# Tuning a nanobody against MC120L

MC120L is a Molluscipoxvirus protein, and the sequence here may cover only one domain. The site lies mainly on a strand and neighboring loops, with helical residues alongside.

Target sequence: MFVADNTLLLLPRGTPWPSGLTAGGRVLTPFNARAYVHVAHTDEPFDVDERVPAVCMVNPTYEQLLRTCVFLRRRRWGGELRLLLERRRDAQPFCG

Starting nanobody sequence: QVQLQESGGGLVQAGGSLRLSCAASGRTSSISLMGWFRQAPGKEREFVAAINWRSGSTYDADSVKGRFAISRDNAKNTVYLQMNSLKPEDTAVYYCAANEYPYGIAHPDNYKYWGQGTQVTVSS

Backbone model:
């Protein structure tokens, strides 16, 4: 999965780093990711502004997804919300 | 480059108050997040409070809620931490920190700029 530079990556607690994420022509690892993307935990405080072109949520729960959609709409943020569902094949919901 | 300078630390009796200041200088127009961390001897660095410079939103650690307040003076590029009802367990070196992005507010790895720290000692 390719993500744009400056994507905000929202990670779940207690799970391994997602495989197959790339940005800037490189596979992202815990050690190189912050050179290309922003990293936060899904349940920790975070924010967005116009400098963030996309938010990518990794394996969110339904409640986490809904809460994030409400927050992004409240901020009137115009970027793309993306989902990375590892070992899952379910359809991805969108907000916005 | 951004430089941060803390001031206002010192010795105070339990129940007392102090106000810390952190002045930012250099290329400050890019700063979106400023905050405070603290480190007591033998402990890891702990988030205290932060303010989103653009929105004005504030964030406090549970351990200081209702006692500490973060505020800003945009004209002076300065952040303040008002500390009230101080307890001996608030004794620590307090560090000012800043970042260009307001993402991941409570995690020190997301802060690019750091001050040298100011000592706060609360006696019983």
């Amino acid at each position: 999965m390719f993500v744009a530079d400056n994507t905000l990556l929202l990670l779940p607690r207690g799970t391994p780093w997602p495989s197959g994420l790339t940005a800037g022509g490189r596979v992202l690892t815990p050690f190189n990711a912050r050179a290309y993307v922003h990293v936060a935990h899904t349940d920790e405080p975070f924010d967005v502004d116009e400098r963030v072109p996309a938010v990518c949520m990794v394996n969110p729960t339904y409640e986490q997804l809904l809460r994030t959609c409400v927050f992004l709409r409240r901020r009137r943020w115009g970027g793309e919300l993306r989902l990375l569902l590892e070992r899952r094949r379910d359809a991805q919901p969108f907000c916005g | 480059q951004v430089q941060l300078q803390e001031s206002g630390g010192g010795l105070v009796q339990a129940g007392g108050s102090l106000r810390l200041s952190c002045a930012a200088s250099g290329r400050t127009s890019s700063i979106s997040l400023m905050g405070w961390f603290r480190q007591a001897p033998g402990k890891e660095r702990e988030f205290v409070a932060a303010i989103n410079w653009r929105s004005g939103s504030t964030y406090d650690a549970d351990s200081v809620k209702g006692r500490f307040a973060i505020s800003r003076d945009n004209a002076k590029n300065t952040v303040y931490l008002q500390m009230n009802s101080l307890k001996p367990e608030d004794t620590a070196v307090y560090y000012c920190a800043a970042n260009e992005y307001p993402y991941g507010i409570a995690h020190p790895d997301n802060y690019k700029y750091w001050g040298q720290g100011t000592q706060v000692t609360v006696s019983s």

All structures and binding outcomes here are predictions, with no measurements behind them. Numbering is sequential along each chain, not by antibody convention. Each step mutates the parent sequence, meaning the best binder so far.

## 1. Tyr103Arg

The binder's CDR3 Tyr103 packs against target Leu8, His38, Asp47, Val48, Asp49 and Val52, and hydrogen-bonds to Asp49. Is Tyr103Arg predicted to strengthen or weaken binding?

Predicted to weaken it, so the parent sequence stays. No reliable bound structure emerges. Despite the nearby acids, arginine probably cannot replace the ring's packing.

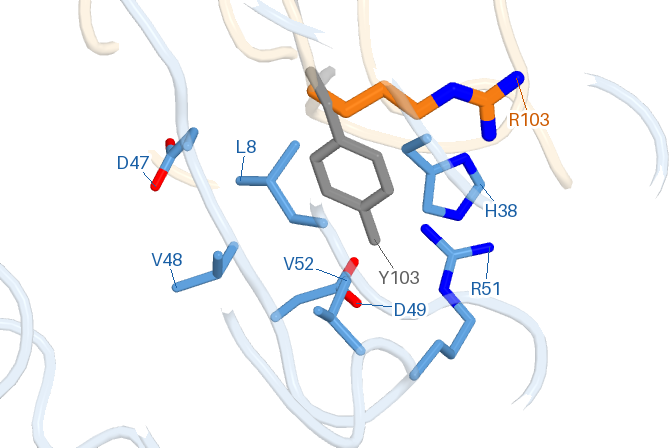
Tyr103Arg near target His38, Asp49 and Val52, with the old side chain gray, the new one orange and target residues blue. The close-ups each come from a single predicted structure, whose polar contacts are dashed; the text follows the consensus of the predictions, so the two can differ.

## 2. Ser30Arg, Tyr101Asn and Tyr103Lys

CDR1's Ser30 grazes target Arg51, CDR3's Tyr101 packs against target His38 and Arg51, and Tyr103 sits as before. What is these mutations' predicted effect on binding?

Negative, and they are dropped. The binding mode is uncertain. Losing Tyr103 could suffice, but the three effects cannot be separated.

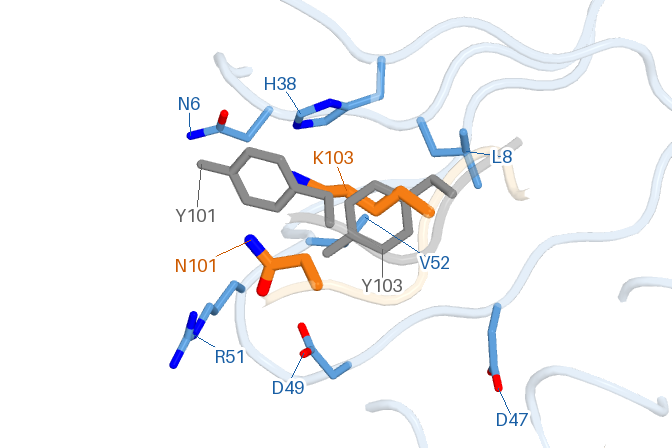
Tyr103Lys and Tyr101Asn near target His38, Asp49 and Arg51.

## 3. Ile105Trp

CDR3's Ile105 rests on target Pro45 and shares a backbone hydrogen bond with it. Would Ile105Trp likely compromise the binder's hold?

Yes, the predicted hold loosens, and isoleucine stays. The model finds no convincing placement, perhaps because the indole is too bulky here.

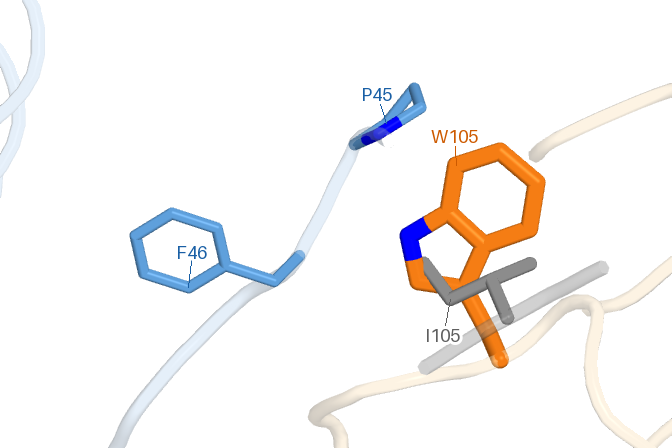
Ile105Trp beside target Pro45 and Phe46.

## 4. Tyr101His

Tyr101 lies against target His38 and Arg51. Does predicted binding get worse or better with Tyr101His?

Most likely neither, so the parent sequence stands. Histidine keeps only the His38 packing. Elsewhere, binder Tyr59 gains a hydrogen bond to target Arg75 and binder Ala106 meets target Pro45, while Tyr103 stops packing on target Asp47. Tyrosine seems dispensable at 101.

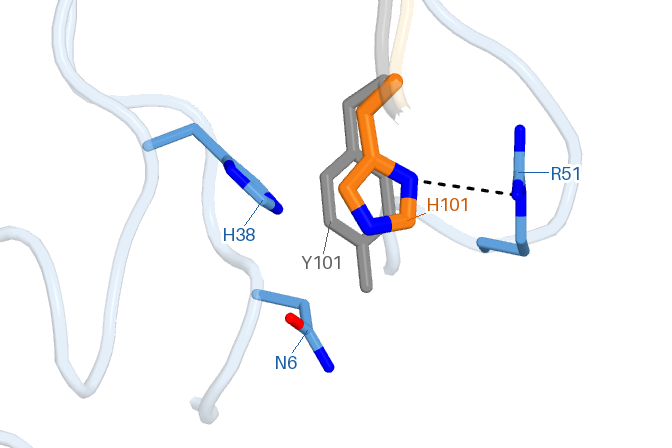
Tyr101His beside target His38 and Arg51.

## 5. Pro102Ile

CDR3's Pro102 packs against target Asp47. Should Pro102Ile strengthen or weaken binding?

It is predicted to weaken it and is discarded. No dependable complex results. Proline's rigid backbone may hold neighboring Tyr103 in place.

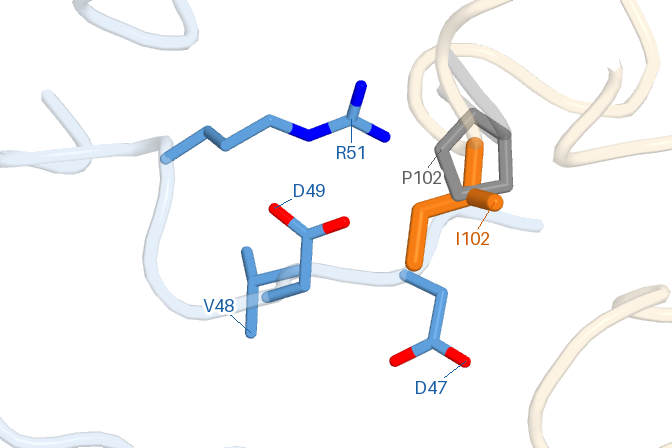
Pro102Ile near target Asp47 and Asp49.

## 6. Tyr103Phe

Tyr103Phe removes only the hydroxyl from a residue that packs broadly and hydrogen-bonds to target Asp49. What is the expected effect on binding?

Negative, so tyrosine stays. The binder cannot be placed confidently, which suggests that the hydroxyl matters and a ring alone is insufficient.

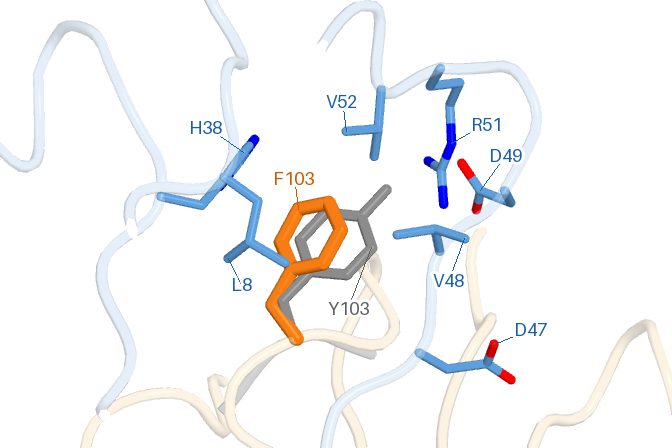
Tyr103Phe among target His38, Asp49 and Val52.

## 7. Tyr59Trp

CDR2's Tyr59 packs against target Pro45. Is Tyr59Trp likely to compromise the hold?

Unlikely; the predicted hold tightens, and this becomes the parent sequence. Trp59 covers both Pro45 and Asp47 of the target, and binder Ala106 also settles on Pro45. The broader ring probably buries more of this loop.

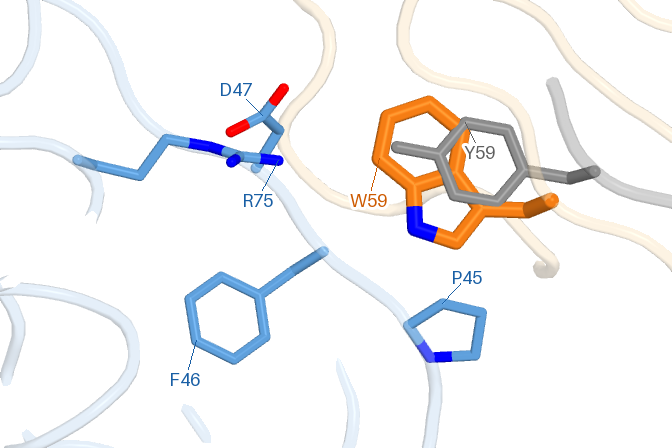
Tyr59Trp beside target Pro45 and Asp47.

## 8. Ser32Thr and Gly104His

CDR1's Ser32 hydrogen-bonds to target Arg51, while CDR3's Gly104 only brushes target Ala40 and Pro45. With these mutations, is predicted binding worse or better?

Most likely neither, and the pair is not kept. His104 packs on target Ala40 and hydrogen-bonds to Glu44 and the Val39 backbone, but Thr32 loses the Arg51 bond. Gain and loss may cancel.

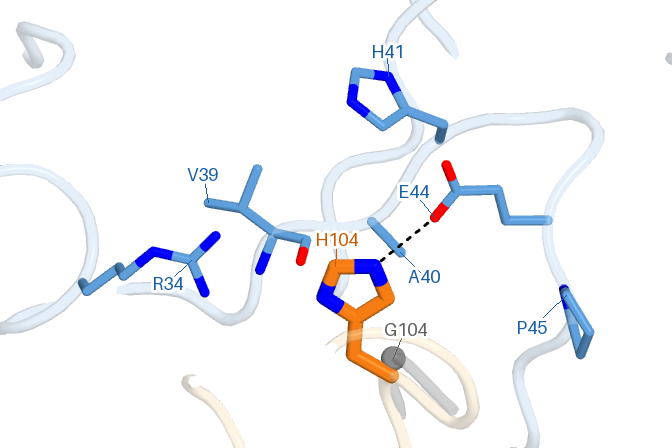
Gly104His near target Val39, Ala40 and Glu44.

## 9. Arg54Tyr and Tyr101Asp

CDR2's Arg54 forms salt bridges with target Asp49 and Glu50, though it sits near the like-charged Arg51. Tyr101 packs on target His38 and Arg51. Are these mutations predicted to strengthen or weaken binding?

Predicted to weaken it greatly; both are dropped. No trustworthy complex emerges. Removing a positive charge and adding a negative one probably suits this acidic loop poorly, though neither mutation is tested alone.

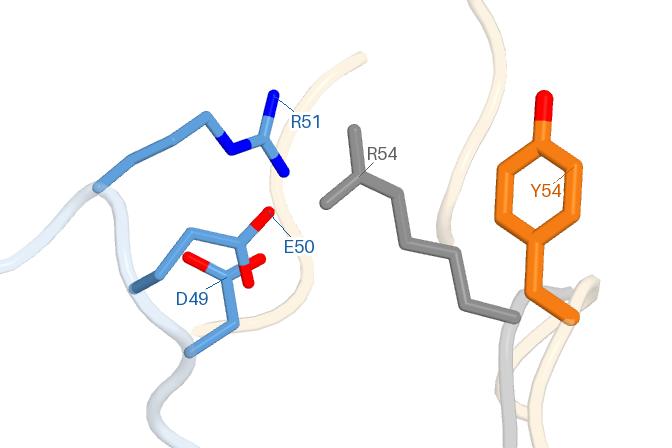
Arg54Tyr near target Asp49, Glu50 and Arg51.

## 10. Tyr101Gln and Gly104Glu

Tyr101 still lies on target His38 and Arg51, and Gly104 makes only glancing contact with target Ala40 and Pro45. How do these mutations affect predicted binding?

Positively, and both join the parent sequence. Glu104 forms a salt bridge with target Arg34, packs on Val39 and hydrogen-bonds to its backbone. Gln101 merely skims target His38. A backbone bond to target Asp47 shifts from Pro102 to Tyr103, and binder Ser32 and Glu100 lose their bonds to target Arg51. The new charge pair plausibly outweighs the losses, but its share is not isolated.

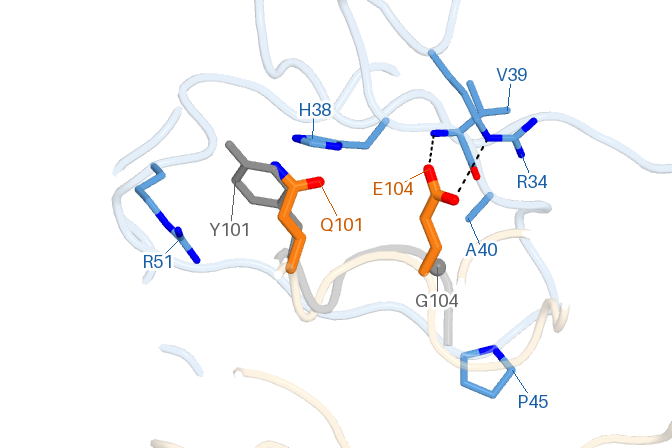
Gly104Glu and Tyr101Gln near target Arg34, His38 and Val39.

## 11. Arg54Tyr, Tyr103Asp and Asn110Pro

Arg54 now pairs with target Glu50. Tyr103, still well packed, hydrogen-bonds to target Asp47, Asp49 and Arg51, and CDR3's Asn110 to target Arg34. Would these mutations likely compromise the hold?

Yes, severely in the prediction, so none is kept. The bound arrangement is unresolved. Three polar anchors go at once, and Asp103 would probably be repelled by the target's aspartates.

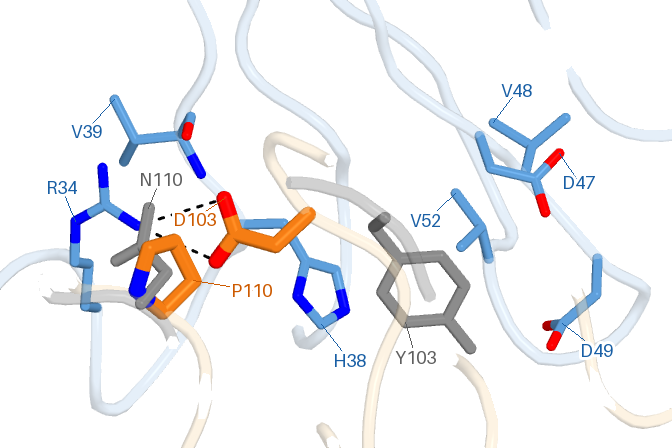
Tyr103Asp and Asn110Pro near target Arg34, Asp47 and Asp49.

## 12. Ile105Val

Ile105 now packs against target Pro45 and Phe46. Does Ile105Val make predicted binding worse or better?

Worse, most likely, so isoleucine remains. Valine keeps both partners and adds a backbone bond to Pro45, so the contacts do not explain the result. Since tryptophan also fares worse, size may matter in both directions.

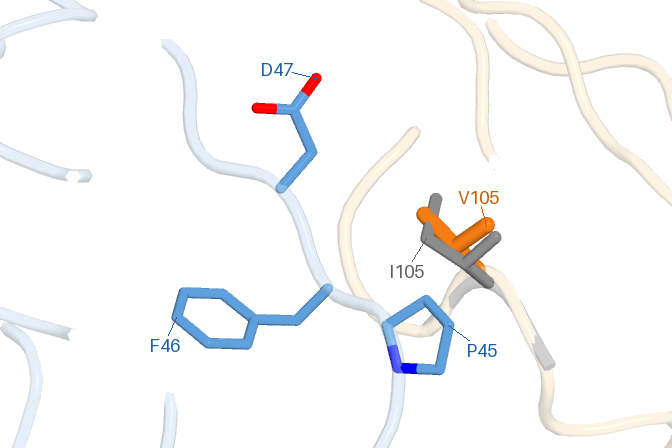
Ile105Val beside target Pro45 and Phe46.

## 13. Glu104Gly, Ile105Tyr and Asn110Phe

Glu104 and Asn110 both engage target Arg34, Glu104 also holds target Val39, and Ile105 covers target Pro45 and Phe46. Should these mutations strengthen or weaken binding?

They are predicted to weaken it sharply and are discarded. No credible placement is found. Losing both Arg34 partners while crowding position 105 could explain it.

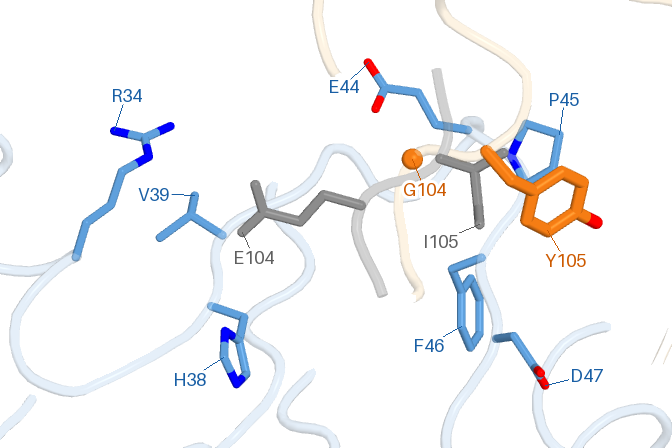
Glu104Gly and Ile105Tyr near target Arg34, Val39 and Pro45.

## 14. Asn52Leu and Ser57Arg

In CDR2, Asn52 hydrogen-bonds to target Asp47, and Ser57 to target Arg75. What is the pair's predicted effect on binding?

Strongly negative, leaving the parent sequence unchanged. The modelled complex is unreliable. Leucine's side chain cannot hydrogen-bond, and Arg57 would face another positive charge; either could be responsible.

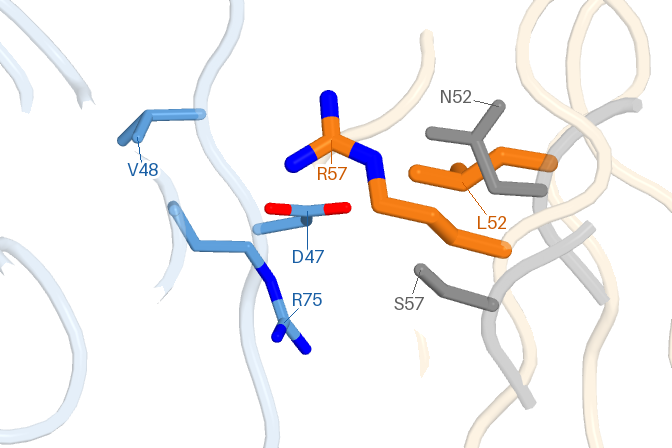
Ser57Arg and Asn52Leu near target Asp47 and Arg75.

## 15. Tyr103Val and Asn110Gln

Tyr103 packs on target His38, Val48, Asp49 and Val52 amid its hydrogen bonds, while Asn110 bonds to target Arg34. Are these mutations likely to compromise the hold?

Yes, the predicted hold slackens, and both are dropped. Val103 keeps the backbone bond to target Asp47 but packs only on Leu8 and His38, and Gln110 scarcely reaches Arg34. Binder Glu100 and Gln101 pick up contacts with target Arg51, and Gln101 with Asp49, apparently too little to replace the tyrosine.

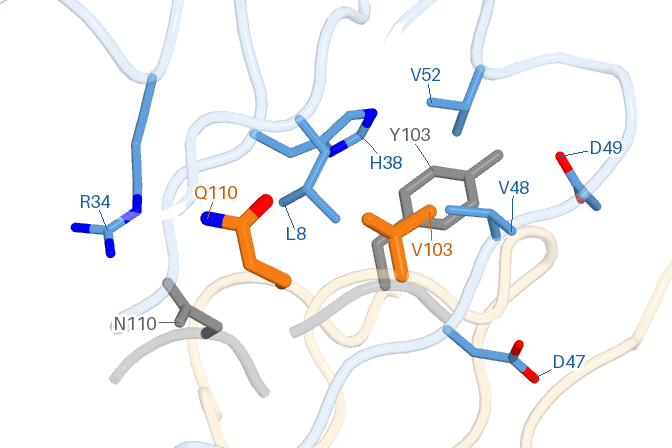
Tyr103Val and Asn110Gln near target Leu8, Arg34 and His38.

## 16. Gln101Arg, His107Ser and Asn110Ser

In CDR3, Gln101 skims target His38, His107 has no steady partner, and Asn110 hydrogen-bonds to target Arg34. Does predicted binding get worse or better with these mutations?

Better, most likely, and all three are kept. Arg101 packs on target His38 and hydrogen-bonds to the Arg34 backbone, while both serines only graze Arg34. Arginine's reach may help, although the serines could contribute by making room.

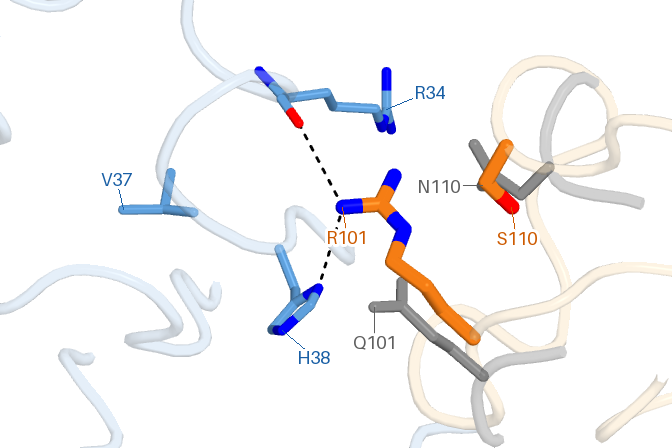
Gln101Arg and Asn110Ser near target Arg34, Val37 and His38.

## The overall best design

Final sequence: QVQLQESGGGLVQAGGSLRLSCAASGRTSSISLMGWFRQAPGKEREFVAAINWRSGSTWDADSVKGRFAISRDNAKNTVYLQMNSLKPEDTAVYYCAANERPYEIASPDSYKYWGQGTQVTVSS

Step 16 yields the best design, which differs from the start by Tyr59Trp, Tyr101Arg, Gly104Glu, His107Ser and Asn110Ser. Its predicted binding is far better, and its modelled interface is moderately confident.

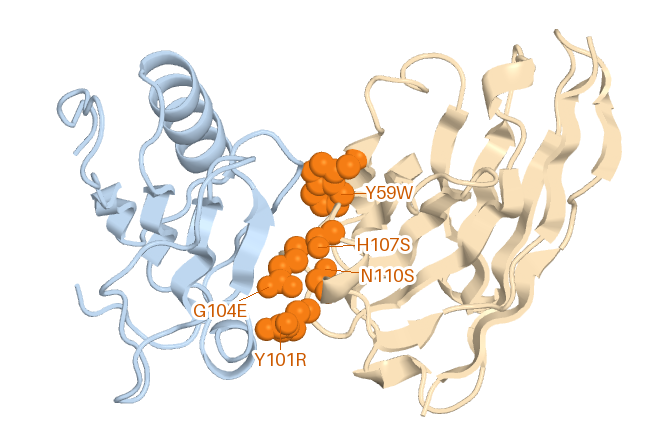
The final complex, with the target pale blue, the binder pale orange and side chains that differ from the start as orange spheres.

## What MC120L wants from a binder

The predictions favor an interface carried by CDR3 and centered on Tyr103, whose ring packs among target His38, Val48 and Val52 and whose hydroxyl appears to serve Asp49. They favor rigid Pro102 beside it, mid-sized hydrophobic Ile105 on target Pro45 and Phe46, and broad aromatic Trp59 over target Pro45 and Asp47. With evidence only from combined mutations, they also favor acidic Glu104 facing target Arg34 and long Arg101 along target His38, with small serines accepted at 107 and 110.

They argue against replacing Tyr103 or Pro102 and against enlarging or shrinking Ile105. More tentatively, they discourage stripping CDR2's polar contacts at 52, 54 and 57, or placing like charges against the target's acidic loop or Arg75.